# Shaping a minibinder against a bacterial glutathione peroxidase

Our target is a bacterial glutathione peroxidase.

Target sequence: MTLYDIPLQTLTGEPTTLGELSGKAVLIVNVASKCGLTNQYLGLEAIHERYAERGFAVVGFPCNQFGGQEPGSAEEIQTFCSTSYGVTFPMMAKVEVNGPGRHPLYTELVTTADAAGEAGDIQWNFEKFLLDPAGKAVARFRPTTTPEDAAVIAAIEAALPA

Starting minibinder: GNGLNEDGLTPPEARKQLDKQVDYAKVVLKLLKDQYRDARRRRDRARRNGRNVRRAERLYREAKQNYKDIKIVLRELKRQQ

The predicted pose of the binder on its target:
Amino acid sequence: MTLYDIPLQTLTGEPTTLGELSGKAVLIVNVASKCGLTNQYLGLEAIHERYAERGFAVVGFPCNQFGGQEPGSAEEIQTFCSTSYGVTFPMMAKVEVNGPGRHPLYTELVTTADAAGEAGDIQWNFEKFLLDPAGKAVARFRPTTTPEDAAVIAAIEAALPA
Amino acid sequence: GNGLNEDGLTPPEARKQLDKQVDYAKVVLKLLKDQYRDARRRRDRARRNGRNVRRAERLYREAKQNYKDIKIVLRELKRQQ
Repeated sequence: MTLYDIPLQTLTGEPTTLGELSGKAVLIVNVASKCGLTNQYLGLEAIHERYAERGFAVVGFPCNQFGGQEPGSAEEIQTFCSTSYGVTFPMMAKVEVNGPGRHPLYTELVTTADAAGEAGDIQWNFEKFLLDPAGKAVARFRPTTTPEDAAVIAAIEAALPA
Repeated sequence: GNGLNEDGLTPPEARKQLDKQVDYAKVVLKLLKDQYRDARRRRDRARRNGRNVRRAERLYREAKQNYKDIKIVLRELKRQQ
């Protein structure tokens, strides 16, 4: 099974897969509306817009597992993201990212090591995984690493399709 | 058959997961505390020189709220331990 074949639902409940983004580098981020890191939405939107025409997308996965900081319905999440932060990148349905109820995508993603060689469970809101244009996870960034961090930008530049 | 939580974890597994959340919440707390202190210093400087006061005040209030919120989250997580 590739990451492209794993069933997803959009925030509005429509079935989809990452295969819709095949050929693009993709940054996957678990997100929350009531987190002190939520201003990262601004940086995520900025890199999404900056790299869109060069074959890049951000995909957000709402998750309530860290401090209960995403309690809202899909409608509340969509309203918050669009009105408070101007988010235009794809948002998926709320998922679990750790534990036995973990979405199958995250079962695969957590095998990816960060720059320190550490794989394993998601640590907090706004953990990031970069996929190359073939859908292979090639980098992992821990929650406090911002979307516009030099390491994130360098990894995106390296992963962009030719 | 006894004692899986809402996430399907045994009590030892649930405690391990909670302990990890507490640990990383402390990392976030330190970050947001530093951001709050920095924003306060910038607000105080702006007030003294009369430059960019409105923006500095806004950023200070945001940083203060973020720091307050993570303290509440951490306290609640520790209560669950």

Every structure and binding outcome here is computed, and none is measured in an assay.

## Round 1: Positions 7, 17 and 31

We begin with three binder mutations: tyrosine in place of Asp7, glutamate in place of Gln17 and phenylalanine in place of Leu31. Our model estimates that they greatly boost binding.

Asp7, in a loop, holds a negative charge near the target's Glu96. Tyrosine removes that likely repulsion, rests against target Gln65 and Glu96, and hydrogen-bonds to the backbone of Asn64. On our first helix, Phe31 keeps leucine's contact with target Thr144 and adds Leu37, which our Val28 and Leu32 now also reach. Glu17 looks less helpful, exchanging faint contacts for a like charge near target Asp121. We cannot divide the credit, and all three carry forward as our incumbent.

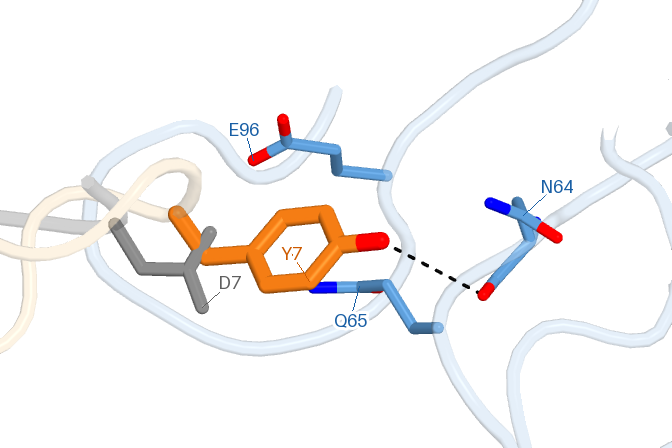
Tyrosine in place of Asp7, with the old side chain gray, the new one orange, and target Asn64, Gln65 and Glu96 blue. Throughout, dashed lines are the polar contacts of just the one model drawn; the text goes by what most predictions agree on, which may be fewer bonds.

## Round 2: Positions 17, 28 and 66

Next, isoleucine in place of Glu17, leucine in place of Val28 and glutamine in place of Asn66: a large predicted regression from the incumbent.

In the incumbent, Val28 nestles against target Leu37 and Trp124, while Asn66, on our second helix, hydrogen-bonds to the backbone of target Gly36. Longer side chains might fit poorly there, but the variant cannot be placed reliably, so we have no new contacts to explain the loss.

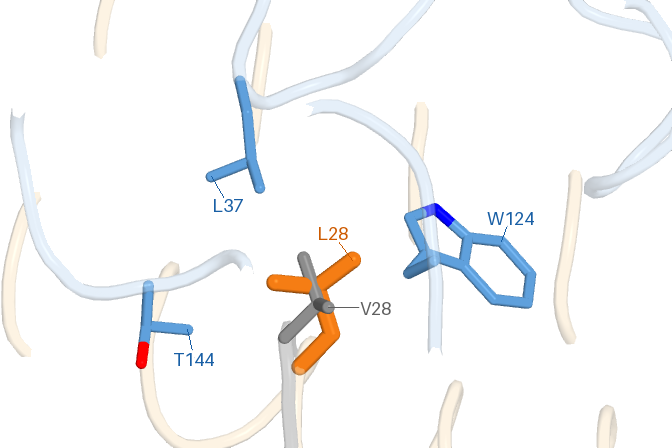
Leucine in place of Val28, with target Leu37, Trp124 and Thr144.

## Round 3: Positions 24, 28 and 31

It is the first helix that concerns us now, with tryptophan in place of Tyr24, leucine in place of Val28 and asparagine in place of Phe31: predicted binding worsens sharply.

Trp24 still meets target Gln123, Trp124 and Pro143, and Leu28 keeps valine's partners. But polar Asn31 gives up target Leu37, and our Ala25 and Leu77 lose Trp124. Perhaps the bulkier residues prop the helices away from that ring, although no mutation is isolated here.

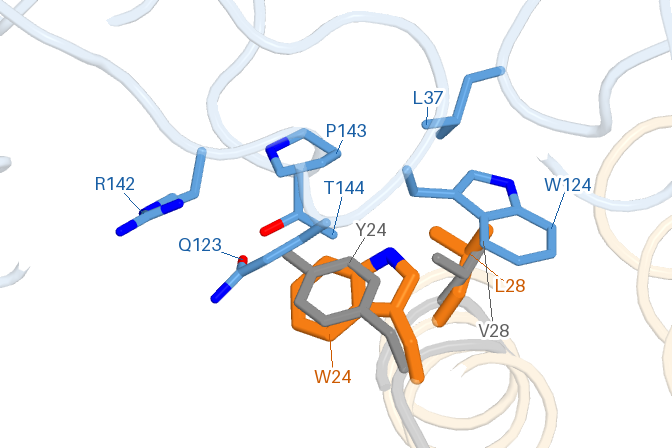
Tryptophan in place of Tyr24 and leucine in place of Val28, with target residues including Leu37, Gln123, Trp124 and Pro143.

## Round 4: Position 21

With asparagine in place of Gln21, predicted binding trails that of the incumbent.

Glutamine reaches from the first helix to hydrogen-bond with the target backbone at Gln65 and Gly67, lying against Phe66 and Trp124. Asparagine offers the same amide on a chain one carbon shorter, and loses Gly67 and Phe66. Reach seems to matter.

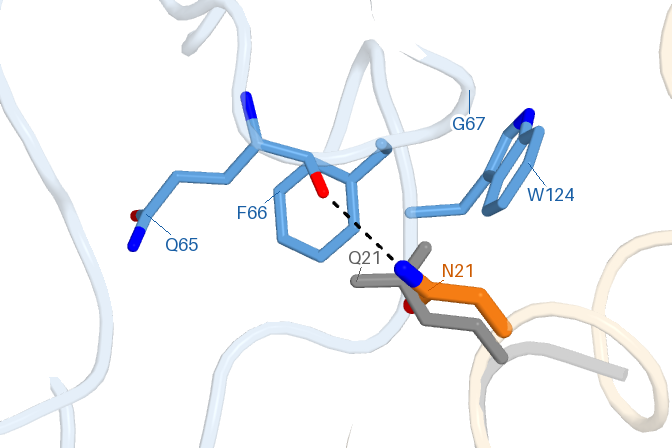
Asparagine in place of Gln21, with target Gln65, Phe66, Gly67 and Trp124.

## Round 5: Position 7

Our model estimates that asparagine in place of Tyr7 diminishes binding.

The bond to target Asn64 disappears, and asparagine only grazes Glu96 and Pro100. Our Leu9 also slips off that proline. So being neutral is apparently not enough here; tyrosine's ring and hydrogen bond probably help seat the loop.

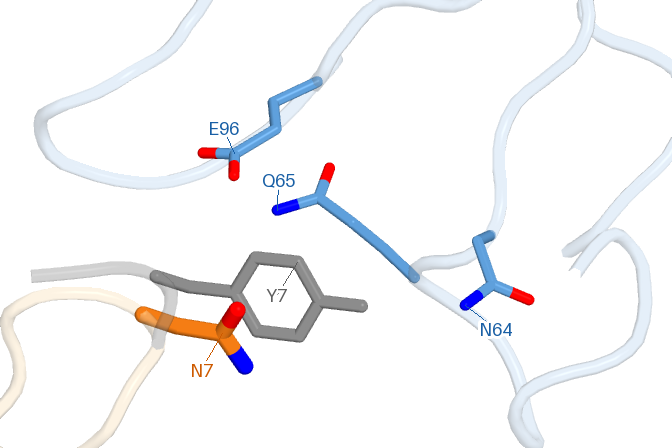
Asparagine in place of Tyr7, with target Asn64, Gln65 and Glu96.

## Round 6: Positions 8, 24 and 32

Now, phenylalanine in place of Gly8, histidine in place of Tyr24 and tyrosine in place of Leu32: a steep predicted drop from the incumbent.

Beforehand, Gly8 skims target Pro100, Tyr24 covers Gln123, Trp124 and Pro143, and Leu32 meets Gly36 and Leu37. We may be stiffening the loop or spoiling the helix's fit, but the model finds no trustworthy arrangement, so the cause stays open.

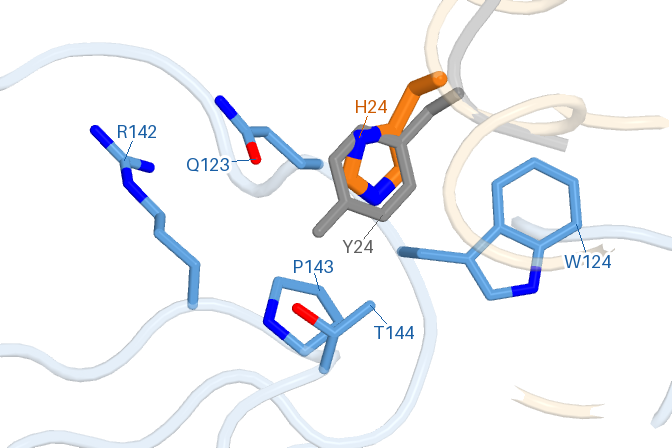
Histidine in place of Tyr24, with target Gln123, Trp124, Arg142, Pro143 and Thr144.

## Round 7: Positions 9, 28 and 66

Here we follow tyrosine in place of Leu9, asparagine in place of Val28 and tyrosine in place of Asn66: computed binding becomes much worse.

Tyr9 keeps target Pro100 and gains a backbone hydrogen bond at Gly99. However, Asn28 hardly reaches target Leu37 and Trp124, and Tyr66 loses the bond to Gly36. Our Gln21, Ala25 and Leu32 also shed contacts. An amide facing hydrophobic side chains is a plausible culprit, though it is not tested alone.

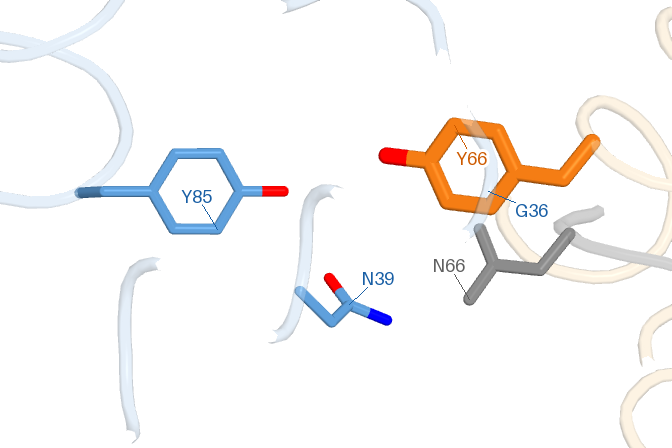
Tyrosine in place of Asn66, with target Gly36, Asn39 and Tyr85.

## Round 8: Positions 7, 8 and 9

With tryptophan in place of Tyr7, serine in place of Gly8 and alanine in place of Leu9, modelled binding falls short of the incumbent's.

The loop largely lets go. Trp7 merely brushes target Gln65, without the bond to Asn64, and neither Ser8 nor Ala9 holds on to target Pro100. In this company, at least, a large aromatic ring does not substitute for tyrosine.

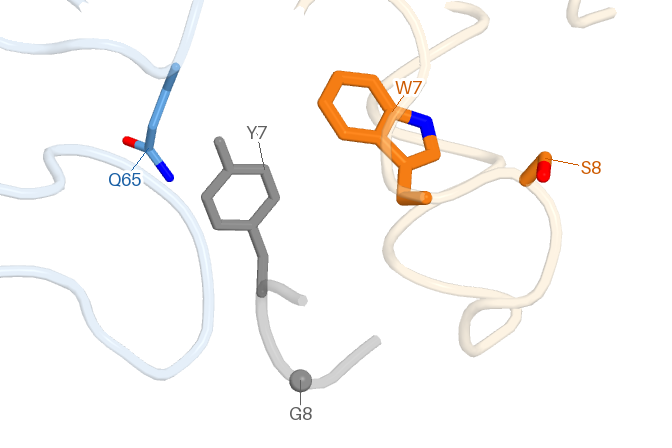
Tryptophan in place of Tyr7 and serine in place of Gly8, with target Gln65 and the old binder laid onto the new pose.

## Round 9: Positions 7, 31 and 32

Our model estimates that leucine in place of Tyr7, tyrosine in place of Phe31 and valine in place of Leu32 greatly weaken binding.

Leu7 touches target Gln65 and Asn98, but its side chain cannot hydrogen-bond, and our Leu9 loses Pro100. Tyr31 keeps phenylalanine's partners, while the shorter Val32 loses target Leu37. Losses in the loop and the helix may be adding up.

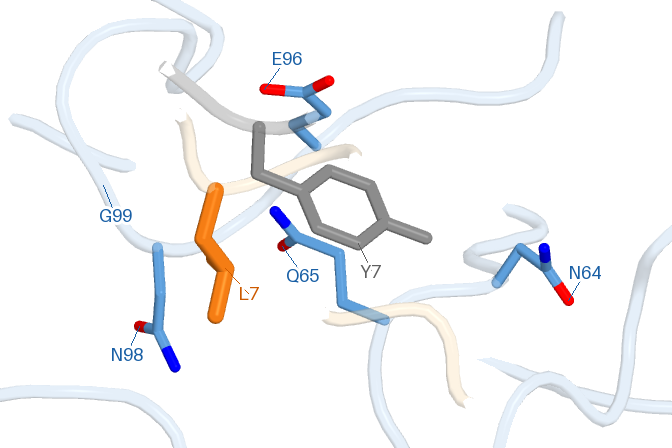
Leucine in place of Tyr7, with target Asn64, Gln65, Glu96, Asn98 and Gly99.

## Round 10: Positions 7, 66 and 73

Next, asparagine in place of Tyr7, aspartate in place of Asn66 and threonine in place of Val73: a predicted step back from the incumbent.

Asp66 swaps a hydrogen bond to target Gly36 for one to Asn39. Further along the second helix, Thr73 keeps target Trp124 and turns valine's contact with Gln69 into a hydrogen bond. But Asn7 again loses tyrosine's grip, which, given round 5, could account for the setback.

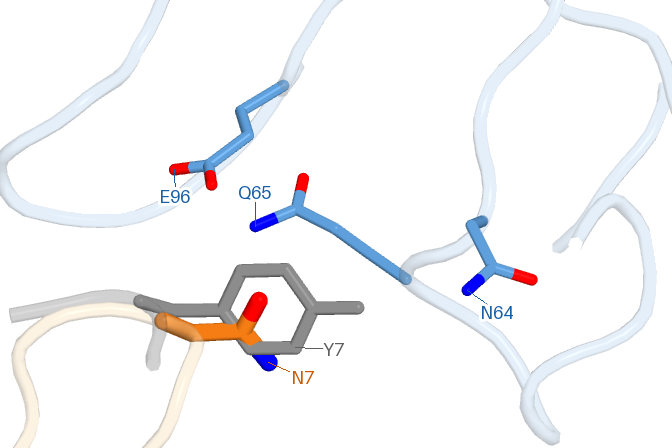
Asparagine in place of Tyr7, with target Asn64, Gln65 and Glu96.

## Round 11: Position 66

It is serine in place of Asn66 that we examine here: predicted binding improves.

Serine retains the hydrogen bond to the backbone of target Gly36 and adds one to Asn39, although it no longer presses against the glycine. A compact hydroxyl seems to suit this spot beside the target's backbone. Ser66 joins the incumbent.

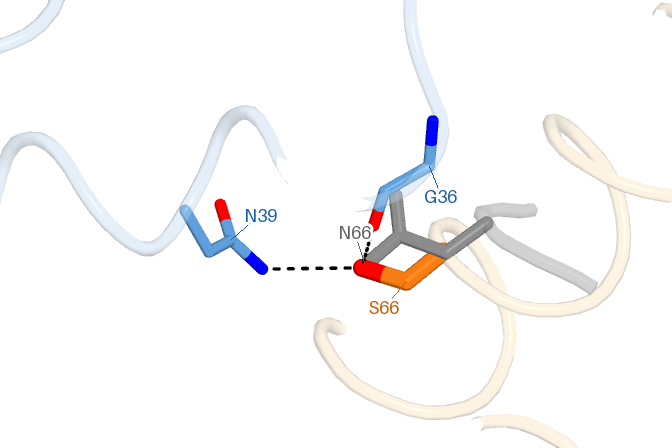
Serine in place of Asn66, with target Gly36 and Asn39.

## Round 12: Position 5

With aspartate in place of Asn5, expected binding resembles that of the incumbent.

Neither residue makes lasting contact with the target from this loop position, which probably explains why the added charge matters so little. We keep Asn5.

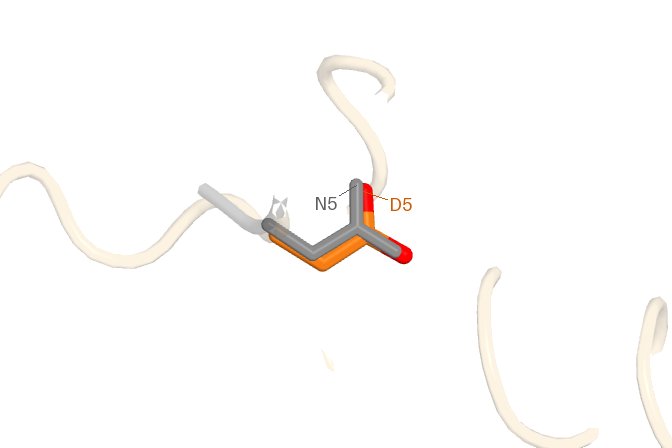
Aspartate in place of Asn5, with no target residue close enough to draw.

## Round 13: Position 31

Our model estimates that glycine in place of Phe31 severely diminishes binding.

Removing the ring removes its contacts with target Leu37 and Thr144, and our Ser66 loses its bond to Gly36. Glycine may also loosen the helix. Because this mutation comes alone, we can say that position 31 itself matters to the prediction.

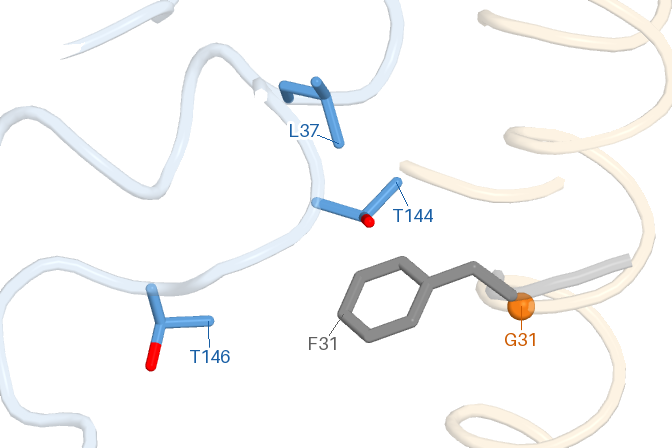
Glycine in place of Phe31, with target Leu37, Thr144 and Thr146.

## Round 14: Positions 36, 70 and 73

Now, lysine in place of Tyr36, histidine in place of Ile70 and threonine in place of Val73: a predicted improvement on the incumbent.

Where isoleucine scarcely reaches target Trp124, His70 settles against it. Thr73, similar in shape to valine, keeps that tryptophan and hydrogen-bonds to target Gln69. Our position 36, on the first helix, has no stable contact before or after. Elsewhere, Phe31 gains target Thr146, while Gln21 loses its bond to target Gly67 and Ser66 rests on Gly36 without bonding. The second-helix mutations are the likelier contributors, but none is isolated, and all three carry forward.

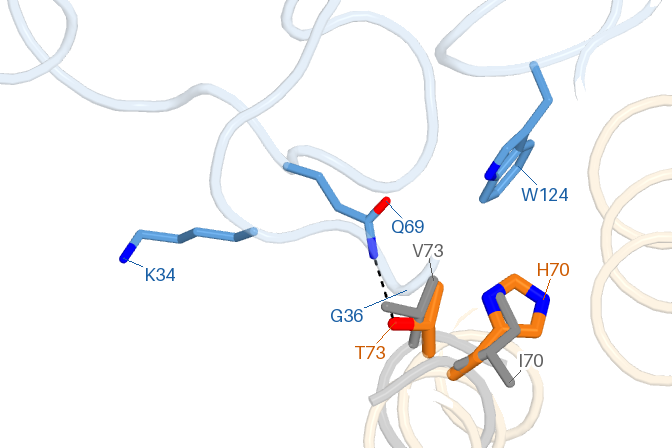
Threonine in place of Val73 and histidine in place of Ile70, with target Lys34, Gly36, Gln69 and Trp124.

## Round 15: Position 7

It is lysine in place of Tyr7 that we consider here: predicted binding worsens.

You might expect a salt bridge with target Glu96, but none appears. Lysine only brushes target Pro100 and abandons Asn64, Gln65 and Glu96. An opposite charge apparently cannot make up for tyrosine's fit.

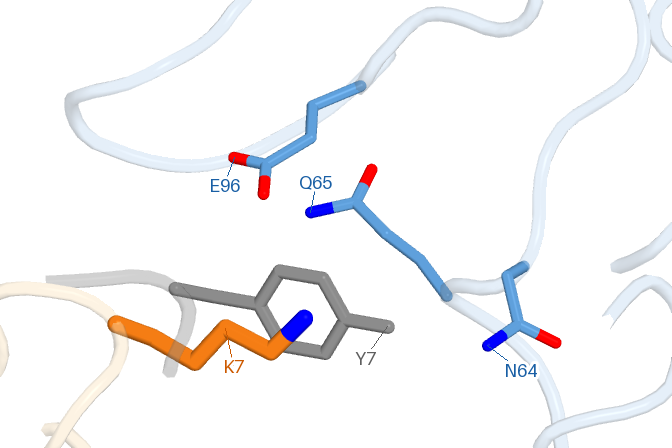
Lysine in place of Tyr7, with target Asn64, Gln65 and Glu96.

## What this target wants

Our best design comes from round 14 and is predicted to bind far better than the start, with a confidently modelled interface. Its mutations give it Tyr7, Glu17, Phe31, Lys36, Ser66, His70 and Thr73.

Final minibinder: GNGLNEYGLTPPEARKELDKQVDYAKVVLKFLKDQKRDARRRRDRARRNGRNVRRAERLYREAKQSYKDHKITLRELKRQQ

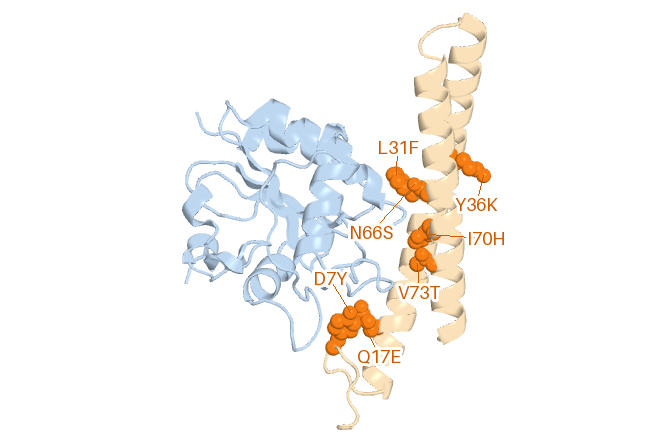
The final complex, with the target pale blue, the binder pale orange, and side chains that differ from the start as orange spheres.

The predictions favor surrounding the target's Trp124 from both helices, using binder Gln21, Tyr24, Ala25, Val28, His70, Thr73 and Leu77. Single mutations make the clearest case for a hydrogen-bonding tyrosine at 7, a long amide at 21, a substantial hydrophobic side chain at 31 and a small hydroxyl at 66. Less direct evidence favors tyrosine at 24, a compact hydrophobic residue at 28, leucines at 9 and 32, histidine at 70 and threonine at 73. Our Lys20 forms a salt bridge with target Asp121, though Glu17 still leaves a like charge nearby.

The predictions discourage swapping Tyr7 for asparagine or lysine, shortening Gln21 or stripping away the side chain of Phe31. Be cautious, too, at 24 and 28: every combination that alters either is predicted to bind far worse.